# Fitting a minibinder to glutaredoxin, side chain by side chain

Our target is a glutaredoxin from Pseudomonadota, one of a family of small proteins that carry out thiol–disulfide exchange. The site we are looking at spans several loops and the helices beside them.

The target sequence: MTGVVIYSSDWCPYCMRAKQLLASKGVDYEEIRVDGEPAIRAEMTRKAGRTSVPQIWIGSTHVGGCDDLYALERAGKLDALLQNPA

Our starting binder, 71 residues long: SLLSDEEARAVFLERLRELAGRDNPAEMLRAAEAFFEELKRHLGGRKPTRREVERWIDAWYEIKRAEMAAR

Here is the predicted structure of the unmutated complex.
């Protein structure tokens, strides 16, 4: 179990891009929508320290947002993290 | 120079109508509010520049259009 979680909104293009990268890896991620759910956004903000979506966790590791996820991919580190998410 | 709030909303709404075929006025207003509020959050609460607004709309539109074309 990879334990990948993404907080997302339908109105954020970076959420869509992040999900595209995760889907390209064959990851069965859990998507938590914040649209219309202020309590969920508040929980995300407490955990992430940021109010913006997306916010992504792989296991216990807070990756950050879309740019952070793509930076891991460009550095060649994303696949390893997905396989060993400690 | 900044794109006016009115102009930005009009551009987004035109594209939303084009893509979704939904034109319920209340849903359209809520969608526009959510869309631009998310941009402001992405910028840490700062008012976006004209270029940032254009890029946000374009990025969203291109992804949505590609999703529809894949059908």
């Amino acid at each position: 179990m990879t334990g990948v979680v993404i907080y997302s909104s339908d109105w954020c293009p970076y959420c869509m891009r992040a999900k595209q990268l995760l889907a390209s890896k064959g990851v069965d991620y859990e998507e938590i929508r914040v649209d219309g759910e202020p309590a969920i956004r508040a929980e995300m903000t407490r955990k992430a320290g940021r109010t913006s979506v997306p916010q992504i966790w792989i296991g216990s590791t807070h990756v950050g947002g879309c740019d952070d996820l793509y930076a891991l991919e460009r550095a060649g580190k994303l696949d390893a993290l997905l396989q060993n998410p400690a | 120079s900044l794109l006016s709030d009115e102009e930005a909303r009009a551009v987004f709404l035109e594209r939303l109508r084009e893509l979704a075929g939904r034109d319920n006025p209340a849903e359209m207003l809520r969608a526009a509010e959510a869309f631009f509020e998310e941009l402001k959050r992405h910028l840490g609460g700062r008012k976006p520049t004209r270029r940032e607004v254009e890029r946000w709309i374009d990025a969203w539109y291109e992804i949505k259009r590609a999703e529809m074309a894949a059908r």

On the target, a loop carrying S9, D10, W11 and C12 leads into a helix carrying P13, Y14, M16 and R17. Nearby lie D35, R41, T51 and S52.

The binder surrounds target W11 with F12 from its first helix and A31, A34 and F35 from its second. Its third helix lies over target P13 and M16. Watch out for R41, because each chain has one.

Every structure and outcome here comes from a computer prediction, and none from an experiment. Each step makes one or more substitutions in the best design so far, which we call the parent sequence.

## Step 1: F35→L, E38→Y and R41→E

We begin with F35→L, E38→Y and R41→E in the binder's second helix, and the variant scores far below the parent sequence. Beforehand, F35 rests on target W11, E38 forms a salt bridge with target R41, and binder R41 lies against target R41, T51 and S52. The variant cannot be placed reliably, so we have no new contacts to inspect and cannot assign blame.

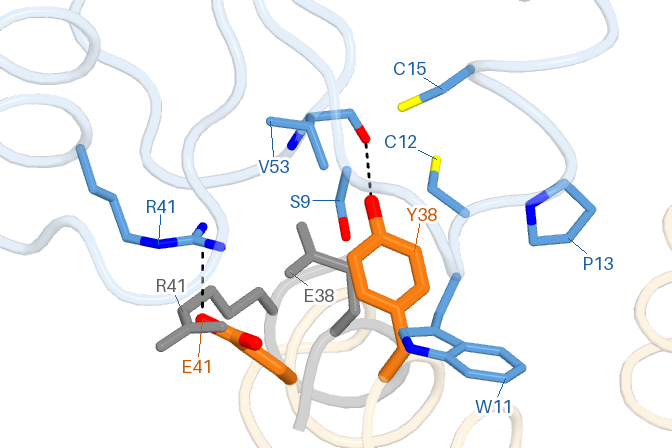
E38→Y and R41→E near target S9, W11 and R41, with old side chains in gray, new ones in orange and target residues in blue. Each close-up shows one of several predicted models, with close polar atoms joined by dashes; the text counts only contacts that most of the models share.

## Step 2: L16→G, H42→Y and K64→R

Together, L16→G, H42→Y and K64→R are predicted to weaken binding greatly. Y42 keeps the histidine's contact with target Y14 and adds a hydrogen bond to target D67. But position 16 no longer grazes target W11, and both position 64 and binder W60 lose target M16. Glycine may also loosen the first helix, though we cannot separate these effects.

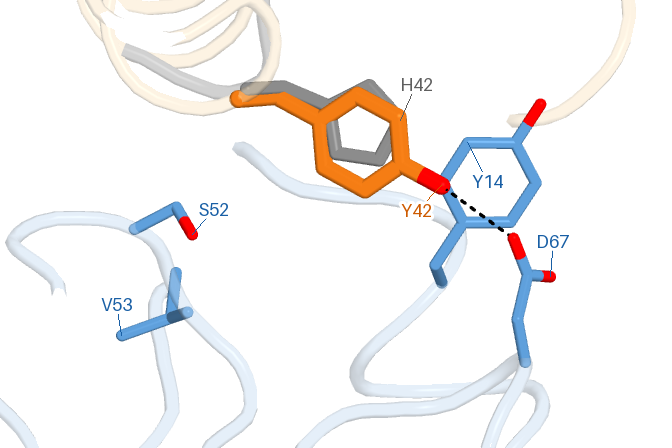
H42→Y beside target Y14, S52, V53 and D67.

## Step 3: F35→L

On its own, F35→L scores above the parent sequence. Leucine sits against target W11 just as phenylalanine does, while binder W60 and K64 lose contact with target M16. Those contacts do not explain the gain; perhaps leucine's shape fits the indole ring better. We carry L35 forward.

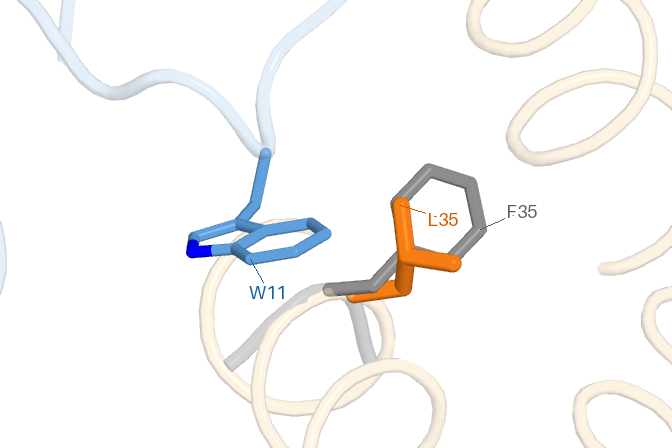
F35→L next to target W11.

## Step 4: L35→H

At the same position, L35→H is predicted to weaken binding sharply. Histidine still touches target W11 and even adds a hydrogen bond to its backbone. A plausible reading is that burying a polar ring here costs more than that bond repays. Leucine stays.

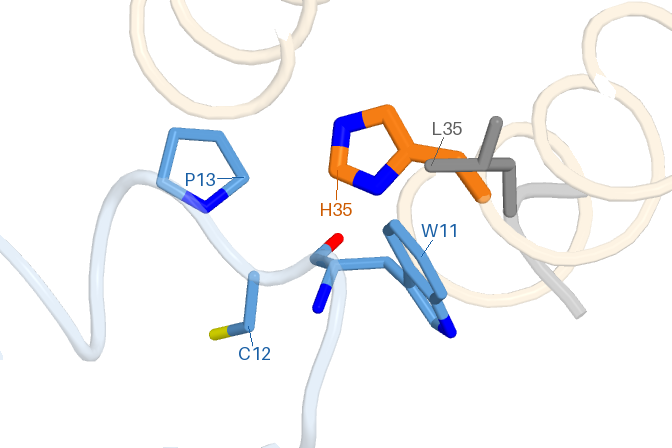
L35→H with target W11, C12 and P13.

## Step 5: D23→I

D23→I scores about level with the parent sequence. This position is in a binder loop, where neither aspartate nor isoleucine makes lasting contact with the target. That probably explains why trading a charge for a hydrocarbon matters so little, and we keep D23.

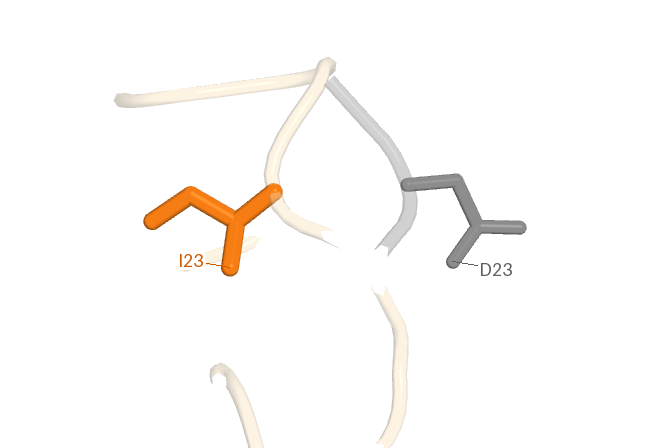
D23→I, with no target residue near enough to be drawn.

## Step 6: E38→Q

With E38→Q, the design falls far below the parent sequence. Glutamine keeps the packing against target S9 and W11 and removes a like-charge pairing with target D35. However, the salt bridge to target R41 becomes a hydrogen bond, and binder R41 comes away from target T51 and S52. Since the two side chains are nearly the same size, the charge appears to matter.

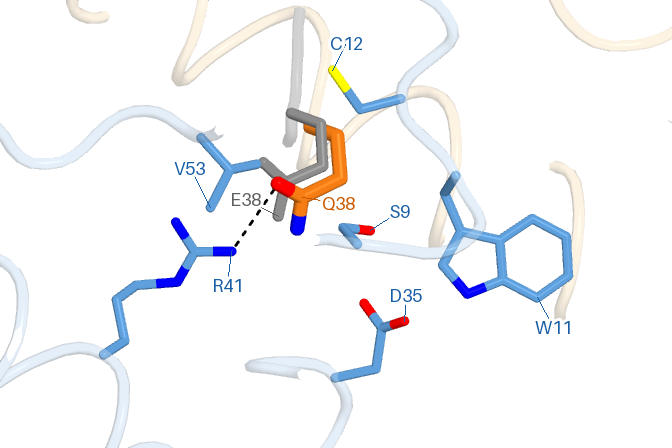
E38→Q among target S9, W11, D35 and R41.

## Step 7: R41→D, W60→Y and E67→L

The combination of R41→D, W60→Y and E67→L is predicted to weaken binding severely. In the parent sequence, binder R41 meets target R41, T51 and S52. On the third helix, W60 hydrogen-bonds to the backbone of target D10 and lies against W11 and P13, while E67 touches target M16. No dependable arrangement emerges for the variant, so we cannot tell which of these contacts survive.

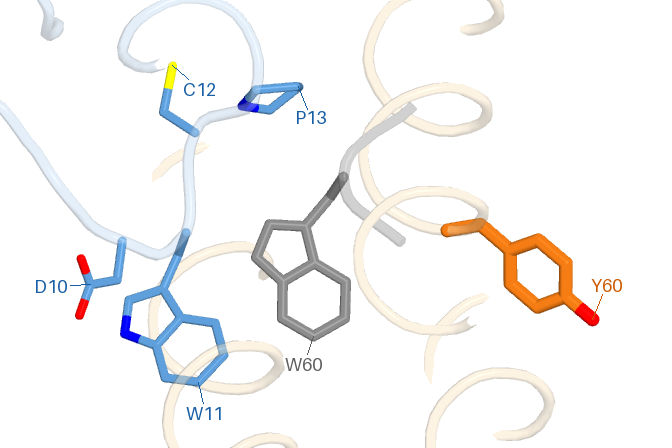
W60→Y near target D10, W11 and P13, with the variant laid onto the earlier design's pose.

## Step 8: L29→E, A59→M and I63→L

Next come L29→E, A59→M and I63→L, which together are predicted to strengthen binding. On the third helix, A59 reaches only target P13, whereas the longer methionine also reaches Y14 and R17. L63 covers target P13 and M16 as isoleucine does, and binder W60 regains target M16. Position 29, on the second helix, has no steady contact before or after.

Broader packing along the target helix is a reasonable explanation, but no variant isolates any one substitution. All three enter the parent sequence, alongside L35.

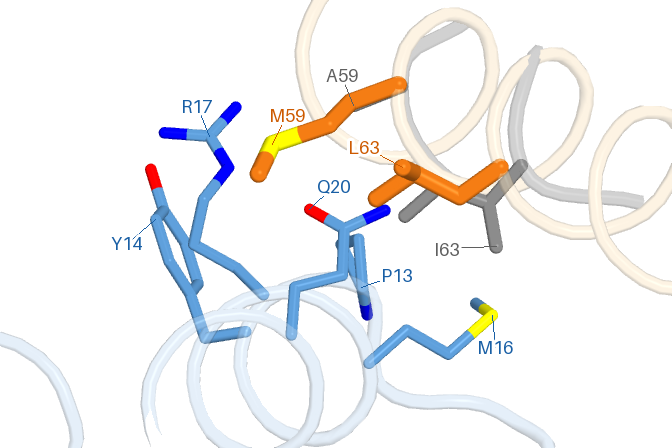
A59→M and I63→L facing target P13, Y14, M16 and R17.

## Step 9: W60→H

W60→H scores below this new parent sequence. Tryptophan spans target W11, P13 and M16 while hydrogen-bonding to the backbone of D10. Histidine retains only the W11 contact, which suggests that its single ring is too small to bridge the target's loop and helix.

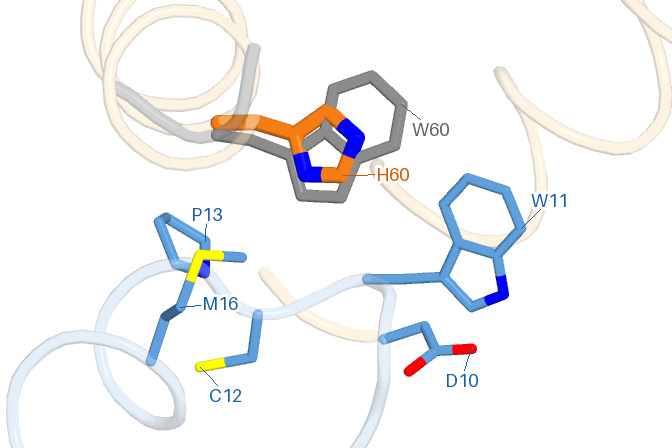
W60→H with target D10, W11, P13 and M16.

## Step 10: A34→L

Predicted binding is essentially unchanged by A34→L. From the second helix, both alanine and leucine touch target W11, and the extra carbons find no new partner. There seems to be room here but little reward for filling it, so alanine remains.

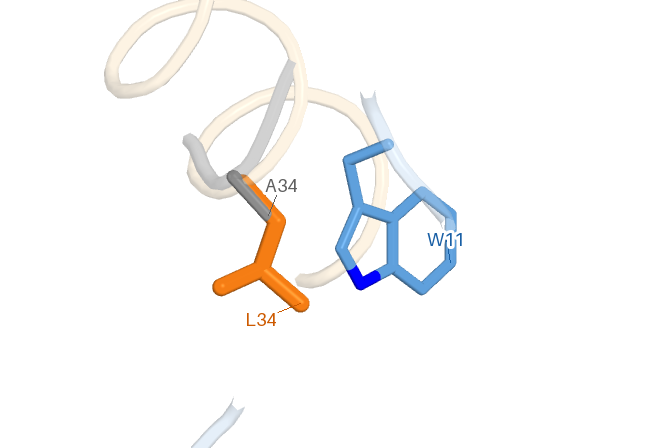
A34→L beside target W11.

## Step 11: E38→D

Now we make E38→D, and it scores far below the parent sequence. Aspartate keeps the salt bridge to target R41 and the contact with W11, and it hydrogen-bonds to S9 where glutamate packs against it. Nothing in those contacts clearly accounts for such a drop. Set beside E38→Q, the result suggests that this position needs glutamate's length as well as its charge.

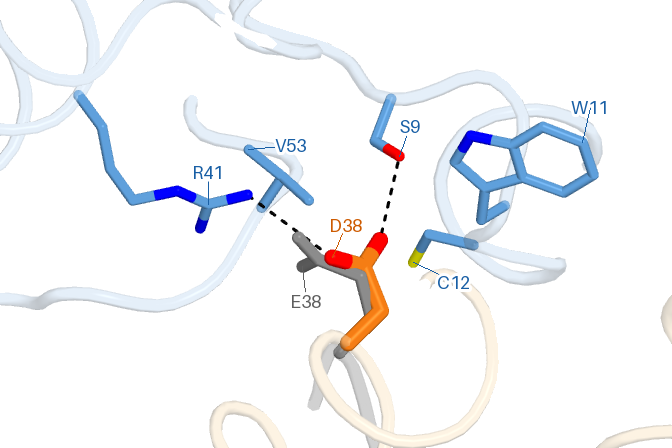
E38→D near target S9, W11 and R41.

## Step 12: L35→I

L35→I is predicted to weaken binding by a wide margin. Both isomers contact target W11, but with isoleucine, binder W56 loses its hydrogen bond to the W11 backbone and binder M59 loses target R17. Isoleucine branches closer to the main chain, and that difference in shape may shift how the whole binder sits.

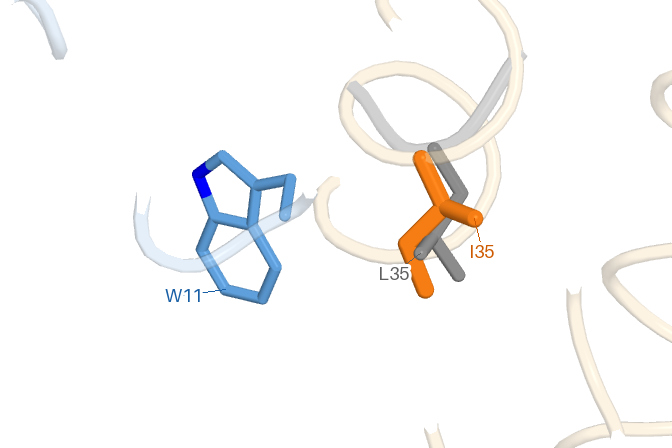
L35→I alongside target W11.

## Step 13: A34→K, E38→D and R41→G

A variant with A34→K, E38→D and R41→G lands far below the parent sequence. K34 still touches target W11, and D38 again keeps the salt bridge and hydrogen-bonds to target S9. Glycine only brushes target T51, giving up the arginine's packing on target R41, T51 and S52, and binder W60 loses target M16. E38→D alone already causes a large drop, so we learn little about the other two.

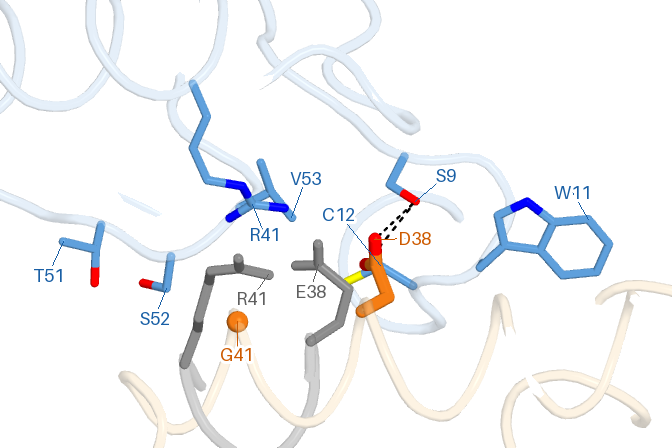
E38→D and R41→G with target S9, W11, R41, T51 and S52.

## Step 14: A34→W, L35→M and E67→D

Making A34→W, L35→M and E67→D at once is predicted to weaken binding. Positions 34 and 35 both stay on target W11, and W34 also reaches target D35. Shortening binder E67 removes its faint contacts with target M16 and K19. Given how sensitive position 35 is, we might suspect the methionine, but this step does not isolate it.

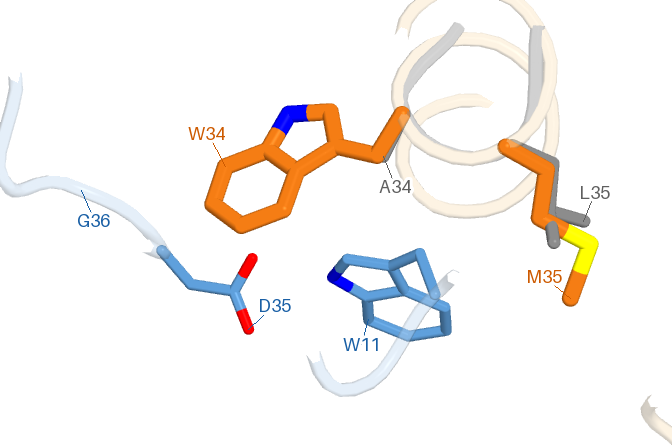
A34→W and L35→M near target W11, D35 and G36.

## Step 15: E38→W

E38→W puts the design far below the parent sequence. Glutamate fits against target S9 and W11 and pairs with target R41; with tryptophan, the binder's placement is too uncertain to read. A bulky, neutral ring cannot form that salt bridge, and it may also crowd the site.

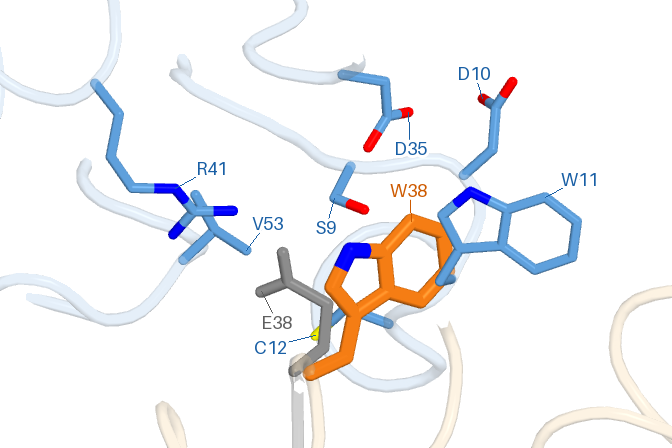
E38→W among target S9, W11, D35 and R41, with the variant laid onto the earlier design's pose.

## Step 16: M59→W

With M59→W, the design scores roughly even with the parent sequence. Tryptophan touches the same target residues as methionine: P13, Y14 and R17. This patch apparently accepts either a flexible chain or a large ring, and we keep M59.

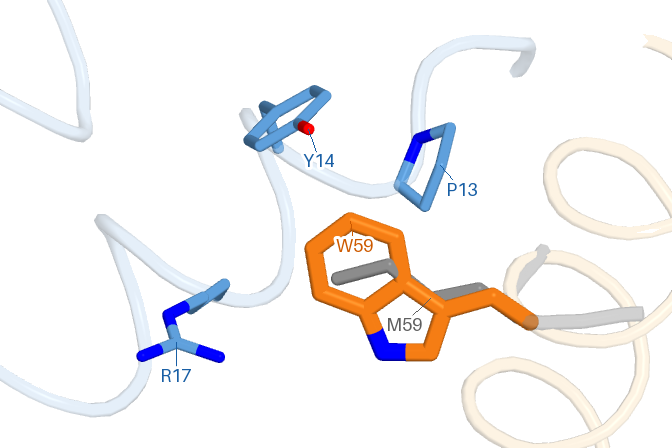
M59→W facing target P13, Y14 and R17.

## Step 17: A34→L, W60→Y and K64→W

A34→L, W60→Y and K64→W together score below the parent sequence. L34 maintains contact with target W11. Y60 also keeps W11, but loses target P13, M16 and the hydrogen bond to D10. Where K64 grazes target D10 and M16, W64 grazes only M16.

A34→L is neutral alone, and tyrosine loses the same contacts as histidine at position 60. That makes W60→Y the likeliest cause, although K64→W may contribute.

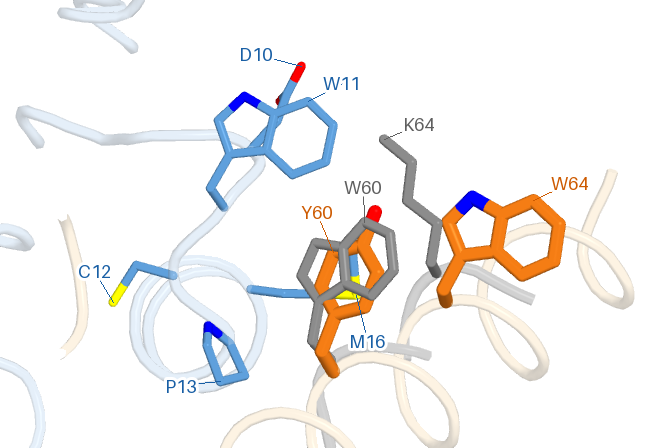
W60→Y and K64→W with target D10, W11, P13 and M16.

## The design with L29→E, F35→L, A59→M and I63→L

The best design overall comes from step 8 and carries L29→E, F35→L, A59→M and I63→L. It scores far above the starting binder, and its interface is predicted with confidence.

Its sequence: SLLSDEEARAVFLERLRELAGRDNPAEMERAAEALFEELKRHLGGRKPTRREVERWIDMWYELKRAEMAAR

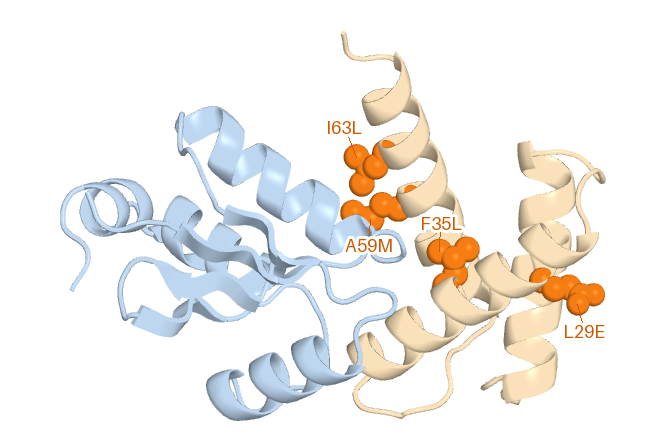
The whole final complex, with the target in pale blue, the binder in pale orange and the side chains that differ from the start as orange spheres.

## What this target wants from a binder

First, the predictions favor a closely fitted nonpolar surface against target W11, built from binder A31, A34 and L35. Leucine does best of the residues tried at position 35, while position 34 accepts alanine or leucine.

Second, they favor glutamate at binder position 38, paired with target R41. Further along that helix, binder R41 packs against target T51 and S52, and binder H42 against target Y14. Neither is substituted alone, so their requirements are less certain.

Third, they favor large nonpolar side chains on the third helix, around target P13. Binder W56 and W60 each combine packing with a hydrogen bond to the target backbone, though only W60 is put to the test. Methionine or tryptophan at position 59 reaches target Y14 and R17, and L63 covers target M16.

What should we avoid? The predictions go against a neutral, shorter or bulkier residue at position 38, a polar ring or beta branching at position 35, and a smaller ring at position 60. They also caution us against trusting an added hydrogen bond or a conservative-looking swap, since L35→H, L35→I and E38→D are all predicted to weaken binding greatly.